# Designing a Minibinder Against an MSBL1 Protein

Target, a methyltransferase small domain-containing protein from candidate division MSBL1: MKLEVPEGVYKPAEDTFLLADNLEVKKGESVLEIGTGCGLLSILAAKEGARVTATDISPKAIKCAEENSEKLEVRAKIKFRKGDLFDPVERKNFDLIVFNPPYLPVPDAESPKAALERSWNGGKDGRKVIDRFLDQVEGHLNRGGRFSFIQSSLSDVGKTLKSLEGKKFRVNMRTEKLSFERLYLFQVTSAGQ

Starting minibinder, 63 residues: MKKKITINIDFENGYVKIILIQDGDGSSEEDAKELFEEIKKIMKKVFKDPSKLTIELEFKKKK

The two are predicted to dock like this:
């Protein structure tokens, strides 16, 4: 499978591949991907027969993913929405929610406003974004649904596990050790799976 | 082929299982044991009653 990844769109890397290698989707399921980037995960889910909604805050990423999905002949199975986290899918529920926290390109602008916006977007530490995701994700799951996301060992995995413990989820984790961090893929299901 | 480490956590029943799927020698066992100790430390802080927590490390051969 060949994807076009223009400048300014996150190129698939170890985090993307850890998600992709562990993507488990059934035909007919509804899937939300937050932070679709070039569309790799959404396209894979669509090829498995899912009904996909793919979101990104970057219009360039959305256009990239749309073009890739057309070339790979799954465009009709994917709805693209621009927006942050769950904003573009208000009142929508899904069988699987996948969050690939994108490594957003850091703007070259050196203004205080640009630095503030990077902090607000959660780009540098990611902890604020993870917490916002965890606070909202249950409200968008169909009964028996599940969600998956990536987190670095540098971002306080214990805090994440504490949040999940409070909700009595079942958690499966996959890991990949890198030079300066360990990536964790969280796969979270309700007790009724 | 890369080693695969899976961590299964059931907070309701207080159960944690770490599974290493090996494909070759035992070099990955040390990483799995280190991870096991790290996860054990985390889970003892997370789980309200650590005395009810069961934590296992299992090694499986690749099929």
């Amino acid at each position: 499978m060949k994807l076009e990844v223009p400048e300014g769109v996150y190129k698939p890397a170890e985090d993307t591949f850890l998600l992709a290698d562990n993507l488990e989707v059934k035909k007919g399921e509804s899937v939300l991907e937050i932070g679709t980037g070039c569309g790799l995960l959404s396209i894979l889910a669509a090829k498995e027969g899912a009904r996909v909604t793919a979101t990104d805050i970057s219009p360039k990423a959305i256009k990239c993913a749309e073009e890739n999905s057309e070339k790979l002949e799954v465009r009709a199975k994917i709805k693209f929405r621009k927006g942050d986290l769950f904003d573009p899918v208000e009142r929508k529920n899904f069988d699987l929610i996948v969050f690939n926290p994108p490594y957003l390109p850091v703007p070259d602008a050196e203004s205080p406003k640009a630095a503030l916006e990077r902090s607000w977007n959660g780009g540098k530490d990611g902890r604020k974004v993870i917490d916002r995701f965890l606070d909202q994700v249950e409200g968008h799951l169909n009964r028996g649904g599940r969600f998956s996301f990536i987190q670095s060992s540098l971002s306080d995995v214990g805090k994440t596990l504490k949040s999940l413990e409070g909700k009595k989820f079942r958690v499966n984790m996959r890991t990949e050790k890198l030079s300066f961090e360990r990536l964790y893929l969280f796969q979270v299901t309700s007790a009724g799976q | 082929m890369k080693k695969k480490i899976t961590i299964n956590i059931d907070f309701e029943n207080g159960y944690v299982k770490i599974i290493l799927i090996q494909d070759g020698d035992g070099s990955s066992e040390e990483d799995a044991k280190e991870l096991f100790e790290e996860i054990k430390k985390i889970m003892k802080k997370v789980f309200k009653d650590p005395s009810k927590l069961t934590i296992e490390l299992e090694f499986k051969k690749k099929k």

The binder's first strand pairs with a target strand at Val171 and Met173. The binder's helix reaches Arg182 and Tyr184 on the target's sheet, and Leu161, Lys162 and Glu165 around the end of a target helix. Residues numbered above 63 belong to the target, and the rest to the binder unless stated otherwise.

All structures and outcomes here are computed, not measured. Each trial modifies the reference, the best design so far.

## Trial 1

Problem: Loop residue Phe11 rests against Leu161, Leu164, Glu165 and Val171, while Phe47 has no lasting target contact. What does F11L/F47Y do?

Solution: The design is superior by the score and becomes the reference. Leu11 keeps Leu164 and Glu165, Tyr47 grazes Glu165, and Lys48 gains packing and a backbone hydrogen bond there. A better fit around Glu165 may outweigh the lost Asp10–Arg170 salt bridge.

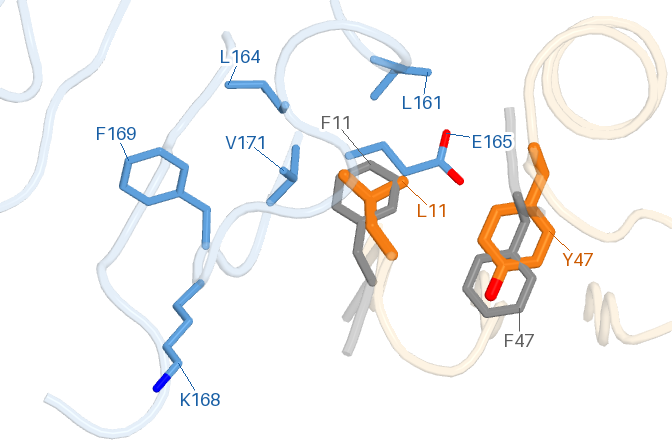
F11L/F47Y near Leu161, Leu164 and Glu165, with old side chains gray, new ones orange and target residues blue. In every panel, a dashed line is a polar contact in that particular model; the discussion ignores those that don't recur across predictions.

## Trial 2

Problem: Strand residue Ile9 touches Leu161 and pairs with Val171, and helix residue Glu34 forms a salt bridge with Lys177. How does I9Y/E34W fare?

Solution: It is far inferior by the score. No reliable binding arrangement emerges. Losing the charge pair or disturbing the strand could be responsible.

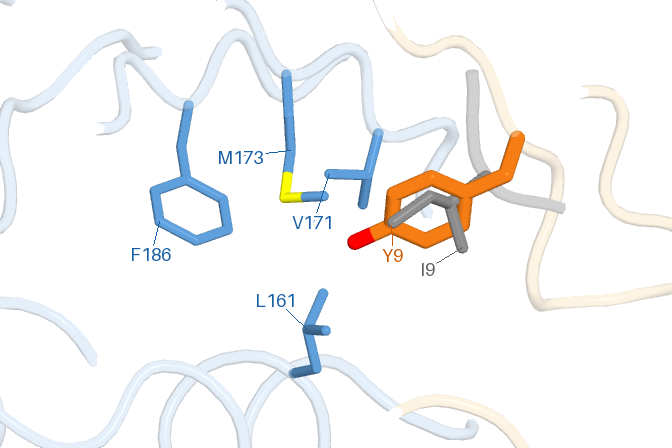
I9Y beside Leu161, Val171 and Met173.

## Trial 3

Problem: Strand residue Asn8 hydrogen-bonds to Asn172, and helix residue Leu35 lies against Arg182 and Tyr184. What follows from N8S/L35M?

Solution: By the score, the result is far inferior. Ser8 keeps the hydrogen bond, but Met35 loses Tyr184 and Lys48 releases Glu165. These losses on both flanks of the strand may contribute.

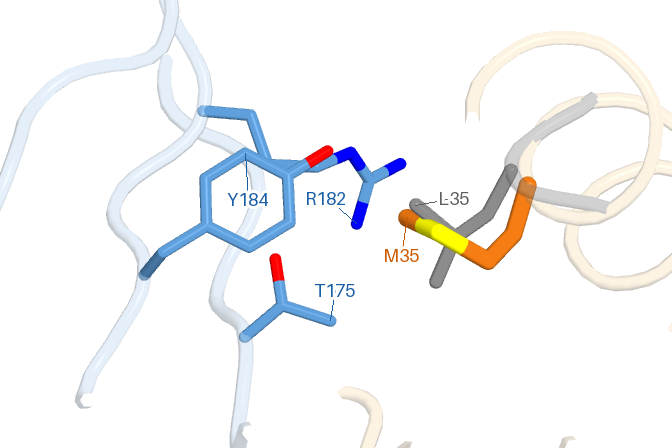
L35M with Thr175, Arg182 and Tyr184.

## Trial 4

Problem: Ile5 touches Thr175, Ile9 meets Leu161 and Val171, Tyr47 grazes Glu165, and Leu20 lies off the interface. How does I5E/I9V/L20P/Y47F compare?

Solution: It is inferior by the score. Glu5 bonds to Thr175 and Arg182, but Val9 loses Leu161, and Asp31 loses its salt bridges to Lys177 and Arg182. Proline, lacking a backbone hydrogen-bond donor, may also weaken the binder's second strand.

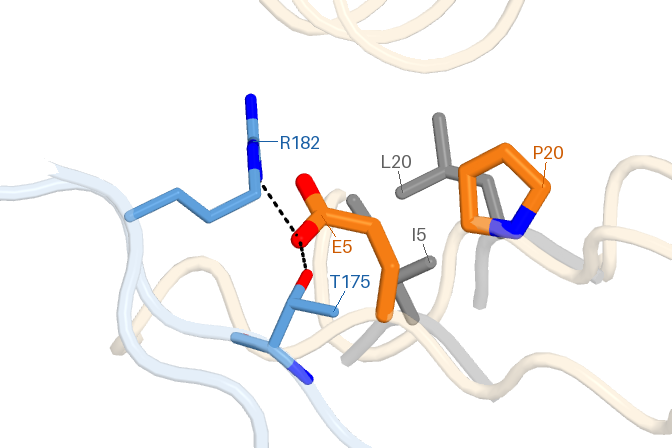
I5E/L20P, shown with Thr175 and Arg182.

## Trial 5

Problem: On the helix, Ile39 brushes Met173 and Tyr184, and Ile42 skims Val157, Gly158 and Leu161. What comes of I39W/I42T?

Solution: The pair proves inferior by the score. Trp39 packs against Val157, Leu161, Met173 and Tyr184, hydrogen-bonding to the last, while Leu35 loses Tyr184. Tryptophan may be too bulky, or polar Thr42 may poorly suit its hydrophobic surroundings.

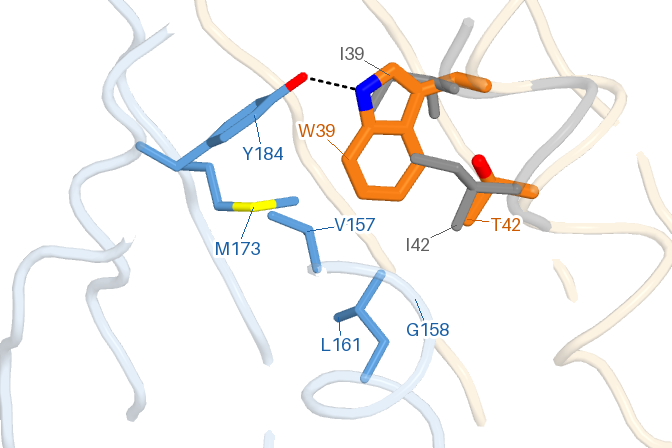
I39W/I42T among Val157, Leu161, Met173 and Tyr184.

## Trial 6

Problem: Ile5 contacts Thr175, Glu34 pairs with Lys177, Val46 sits against Gly158, and Glu12 has no regular target partner. What happens with I5D/E12S/E34W/V46H?

Solution: This variant is far inferior by the score, and cannot be placed reliably on the target. It shares E34W with Trial 2, which casts suspicion on that change without isolating it.

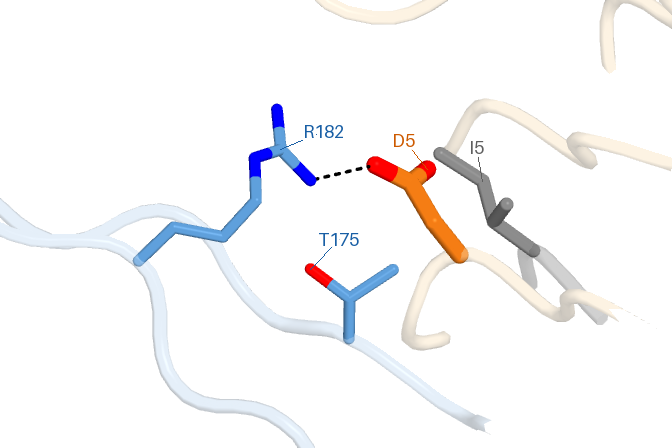
I5D near Thr175 and Arg182.

## Trial 7

Problem: Ile5 leans on Thr175, and loop residue Lys48 holds Glu165 through packing and a backbone hydrogen bond. Where does I5S/K48N stand?

Solution: It is inferior to the reference by the score. Ser5 pairs with the backbone of Thr175, but Asn48 leaves Glu165 and Asp31 loses both salt bridges. The added strand pairing apparently fails to compensate.

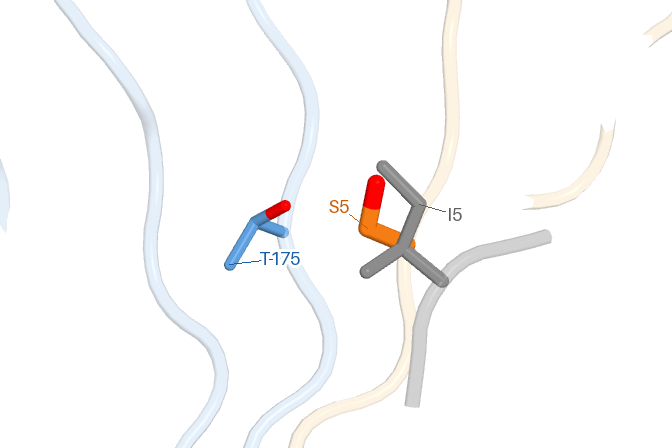
I5S next to Thr175.

## Trial 8

Problem: Leu35 contacts Arg182 and Tyr184, Ile39 only brushes Met173 and Tyr184, and Lys3 and Lys60 lack steady target contacts. What does K3P/L35V/I39F/K60I do?

Solution: The combination is superior by the score, and all four changes carry forward. Phe39 packs against Met173 and Tyr184, Val35 retains Arg182, Ile7 reaches Tyr184, and Ile5 pairs with Thr175. The phenyl ring plausibly fills a hydrophobic gap while the smaller valine makes room, though no change is tested alone.

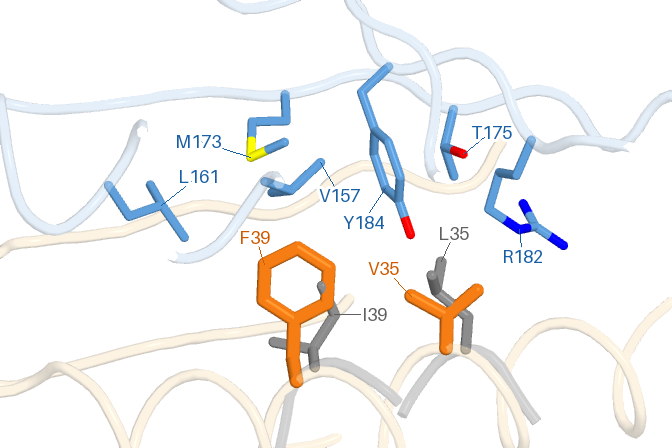
I39F/L35V facing Met173, Arg182 and Tyr184.

## Trial 9

Problem: Neither Ile18, in the second strand, nor Glu30, in the helix, consistently touches the target. What is the effect of I18V/E30K?

Solution: Superior by the score, this design becomes the reference. Both positions remain outside the interface, while Ile7 gains packing against Thr175. The benefit may be indirect, and the contacts do not explain it.

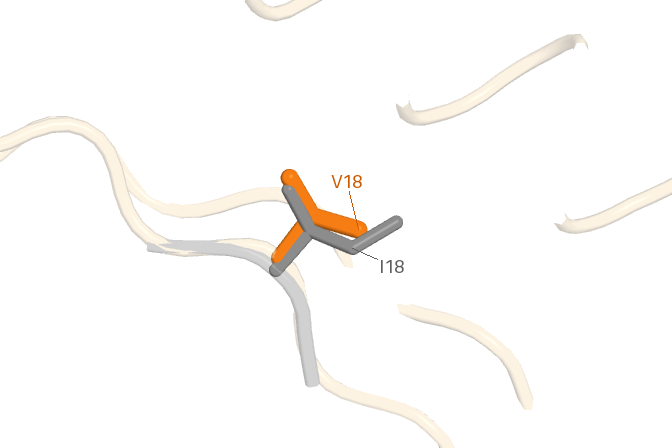
I18V, with no target residue close enough to draw.

## Trial 10

Problem: Ile55 and Glu56 occupy the third strand, away from the target. How does I55F/E56K fare?

Solution: It is about level by the score, so the reference stays. Neither new side chain reaches the target, and the small packing shifts elsewhere seem to balance out.

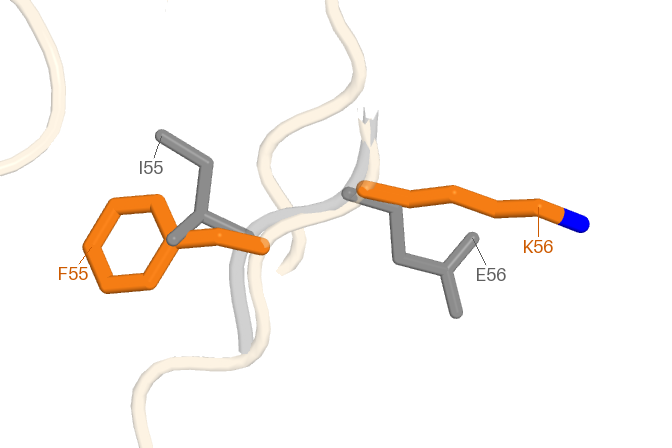
I55F/E56K, with no target residue nearby.

## Trial 11

Problem: Phe39 nestles against Leu161, Met173 and Tyr184, and Val46 against Gly158 and Lys162. Asn8 lightly touches Val171 and Asn172, as Met43 does Leu161. What results from N8H/F39D/M43R/V46W?

Solution: The design is far inferior by the score, with no dependable model of the complex. Placing charged aspartate in a hydrophobic patch is a likely cause, although the other changes could contribute.

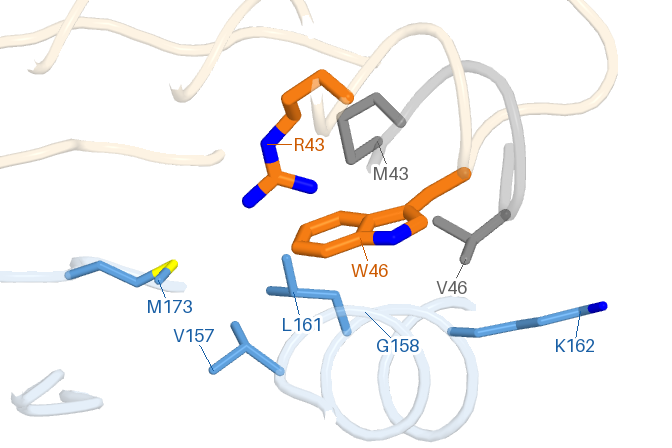
V46W/M43R near Gly158, Leu161 and Lys162.

## Trial 12

Problem: Within the helix, Val35 meets Arg182 and Glu38 grazes Tyr184. How does V35I/E38P compare?

Solution: By the score it is far inferior. Ile35 still meets Arg182, but Lys4, Ile7 and Ile9 each lose packing. Proline probably distorts the helix, unsettling the adjacent strand.

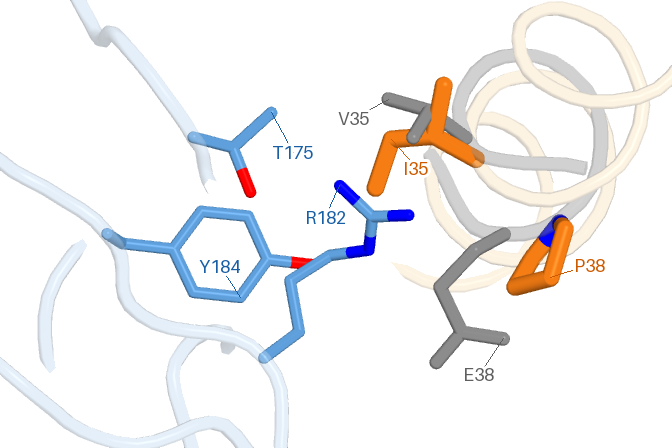
V35I/E38P alongside Thr175, Arg182 and Tyr184.

## Trial 13

Problem: Gln22 in the second strand and Thr54, Ile55 and Phe59 in the third have no persistent target contacts. What does Q22S/T54K/I55F/F59L do?

Solution: The set is superior by the score and is carried forward. None of the new residues engages the target. Tyr47 gains packing against Glu165 while Ile9 loses packing against Val171, but both shifts also occur in Trial 10, leaving the improvement unexplained.

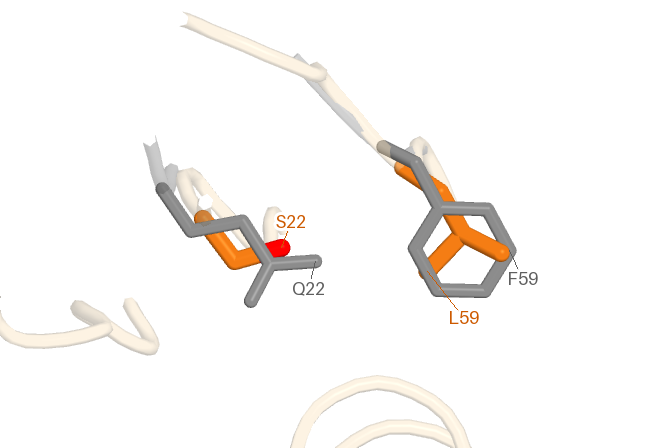
Q22S/F59L, with no target residue within drawing range.

## Trial 14

Problem: Ile9 contacts Leu161 and Val171, Leu11 meets Leu164 and Glu165, Glu12 touches Lys168, and Ile42 skims Gly158 and Leu161. What comes of I9W/L11Y/E12K/I42L?

Solution: The outcome is inferior by the score. Trp9 packs broadly and Tyr11 hydrogen-bonds to Glu165, but Lys12 leaves Lys168, perhaps through charge repulsion. The Ile7–Tyr184, Asn8–Asn172 and Glu34–Lys177 contacts also disappear, suggesting that local gains cost fit elsewhere.

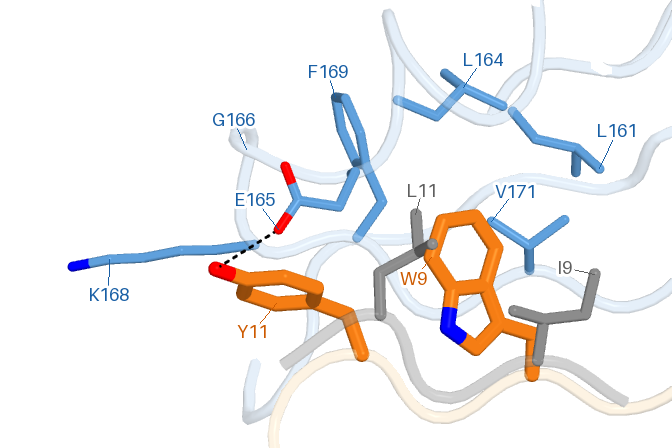
I9W/L11Y among Leu161, Leu164, Glu165, Lys168 and Val171.

## Trial 15

Problem: Lys2 forms a salt bridge with Glu176, Ile7 and Ile9 pair with Met173 and Val171 respectively, and Met43 brushes Leu161. What happens with K2A/I7Y/I9Q/M43S?

Solution: This variant is far inferior by the score. The strand slips by two residues, so Tyr7 pairs with Val171 and Ile5 with Met173. The replaced isoleucines and salt bridge may help set the original alignment.

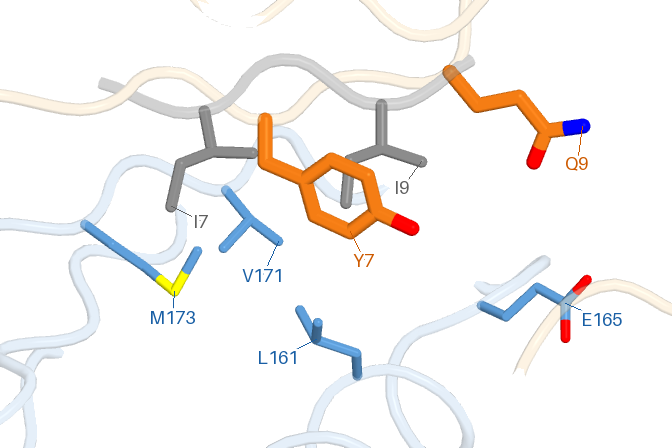
I7Y/I9Q near Leu161, Glu165, Val171 and Met173, with the old binder laid onto the new pose.

## Trial 16

Problem: Lys2 and Asp31 form salt bridges with Glu176 and Arg182 respectively, Ile5 pairs with Thr175, and Phe39 contacts Leu161, Met173 and Tyr184. Where does K2D/I5S/D31E/F39L stand?

Solution: It is far inferior by the score. Glu31 keeps Arg182, but Asp2 and Leu39 lose steady contact and Ser5 loses Thr175. Glu176 probably repels Asp2, and leucine may not span the patch that phenylalanine covers.

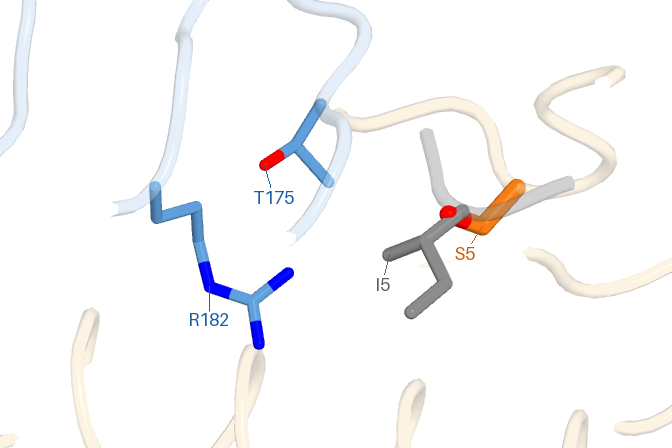
I5S with Thr175 and Arg182.

## What this target wants from a binder

The best design comes from Trial 13. It is far superior to the start by the score, and its interface is confidently predicted.

Final sequence: MKPKITINIDLENGYVKVILISDGDGSSEKDAKEVFEEFKKIMKKVYKDPSKLKFELELIKKK

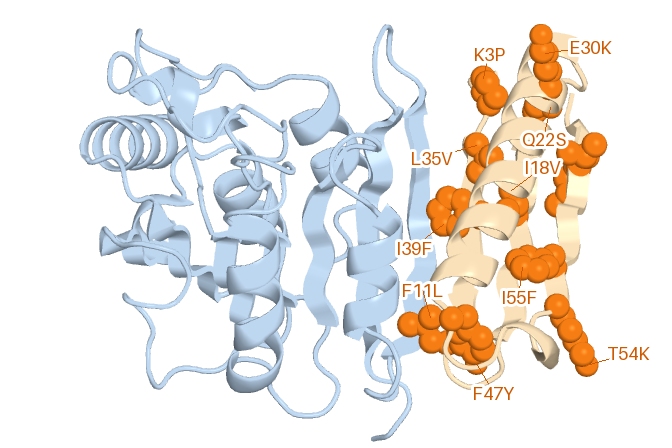
The final complex, with the target pale blue, the binder pale orange and side chains that differ from the start as orange spheres.

Because changes come in groups, preferences at single positions remain inferences. The predictions favor a binder strand paired with Thr175, Met173 and Val171 through hydrophobic, β-branched isoleucines at positions 5, 7 and 9. On the helix, they favor aromatic Phe39 against Leu161, Met173 and Tyr184, with compact valines at 35 and 46. Leu11, Tyr47 and Lys48 gather around Glu165, and complementary charges border the site: Lys2 with Glu176, Asp31 with Arg182, and Glu34 with Lys177.

The predictions disfavor designs with proline inside a strand or helix, polar residues at 5, aspartate at 39, large aromatics at 7 or 9, or tryptophan at 34. Extra contacts at one position do not ensure better predicted binding, especially when established contacts are lost elsewhere.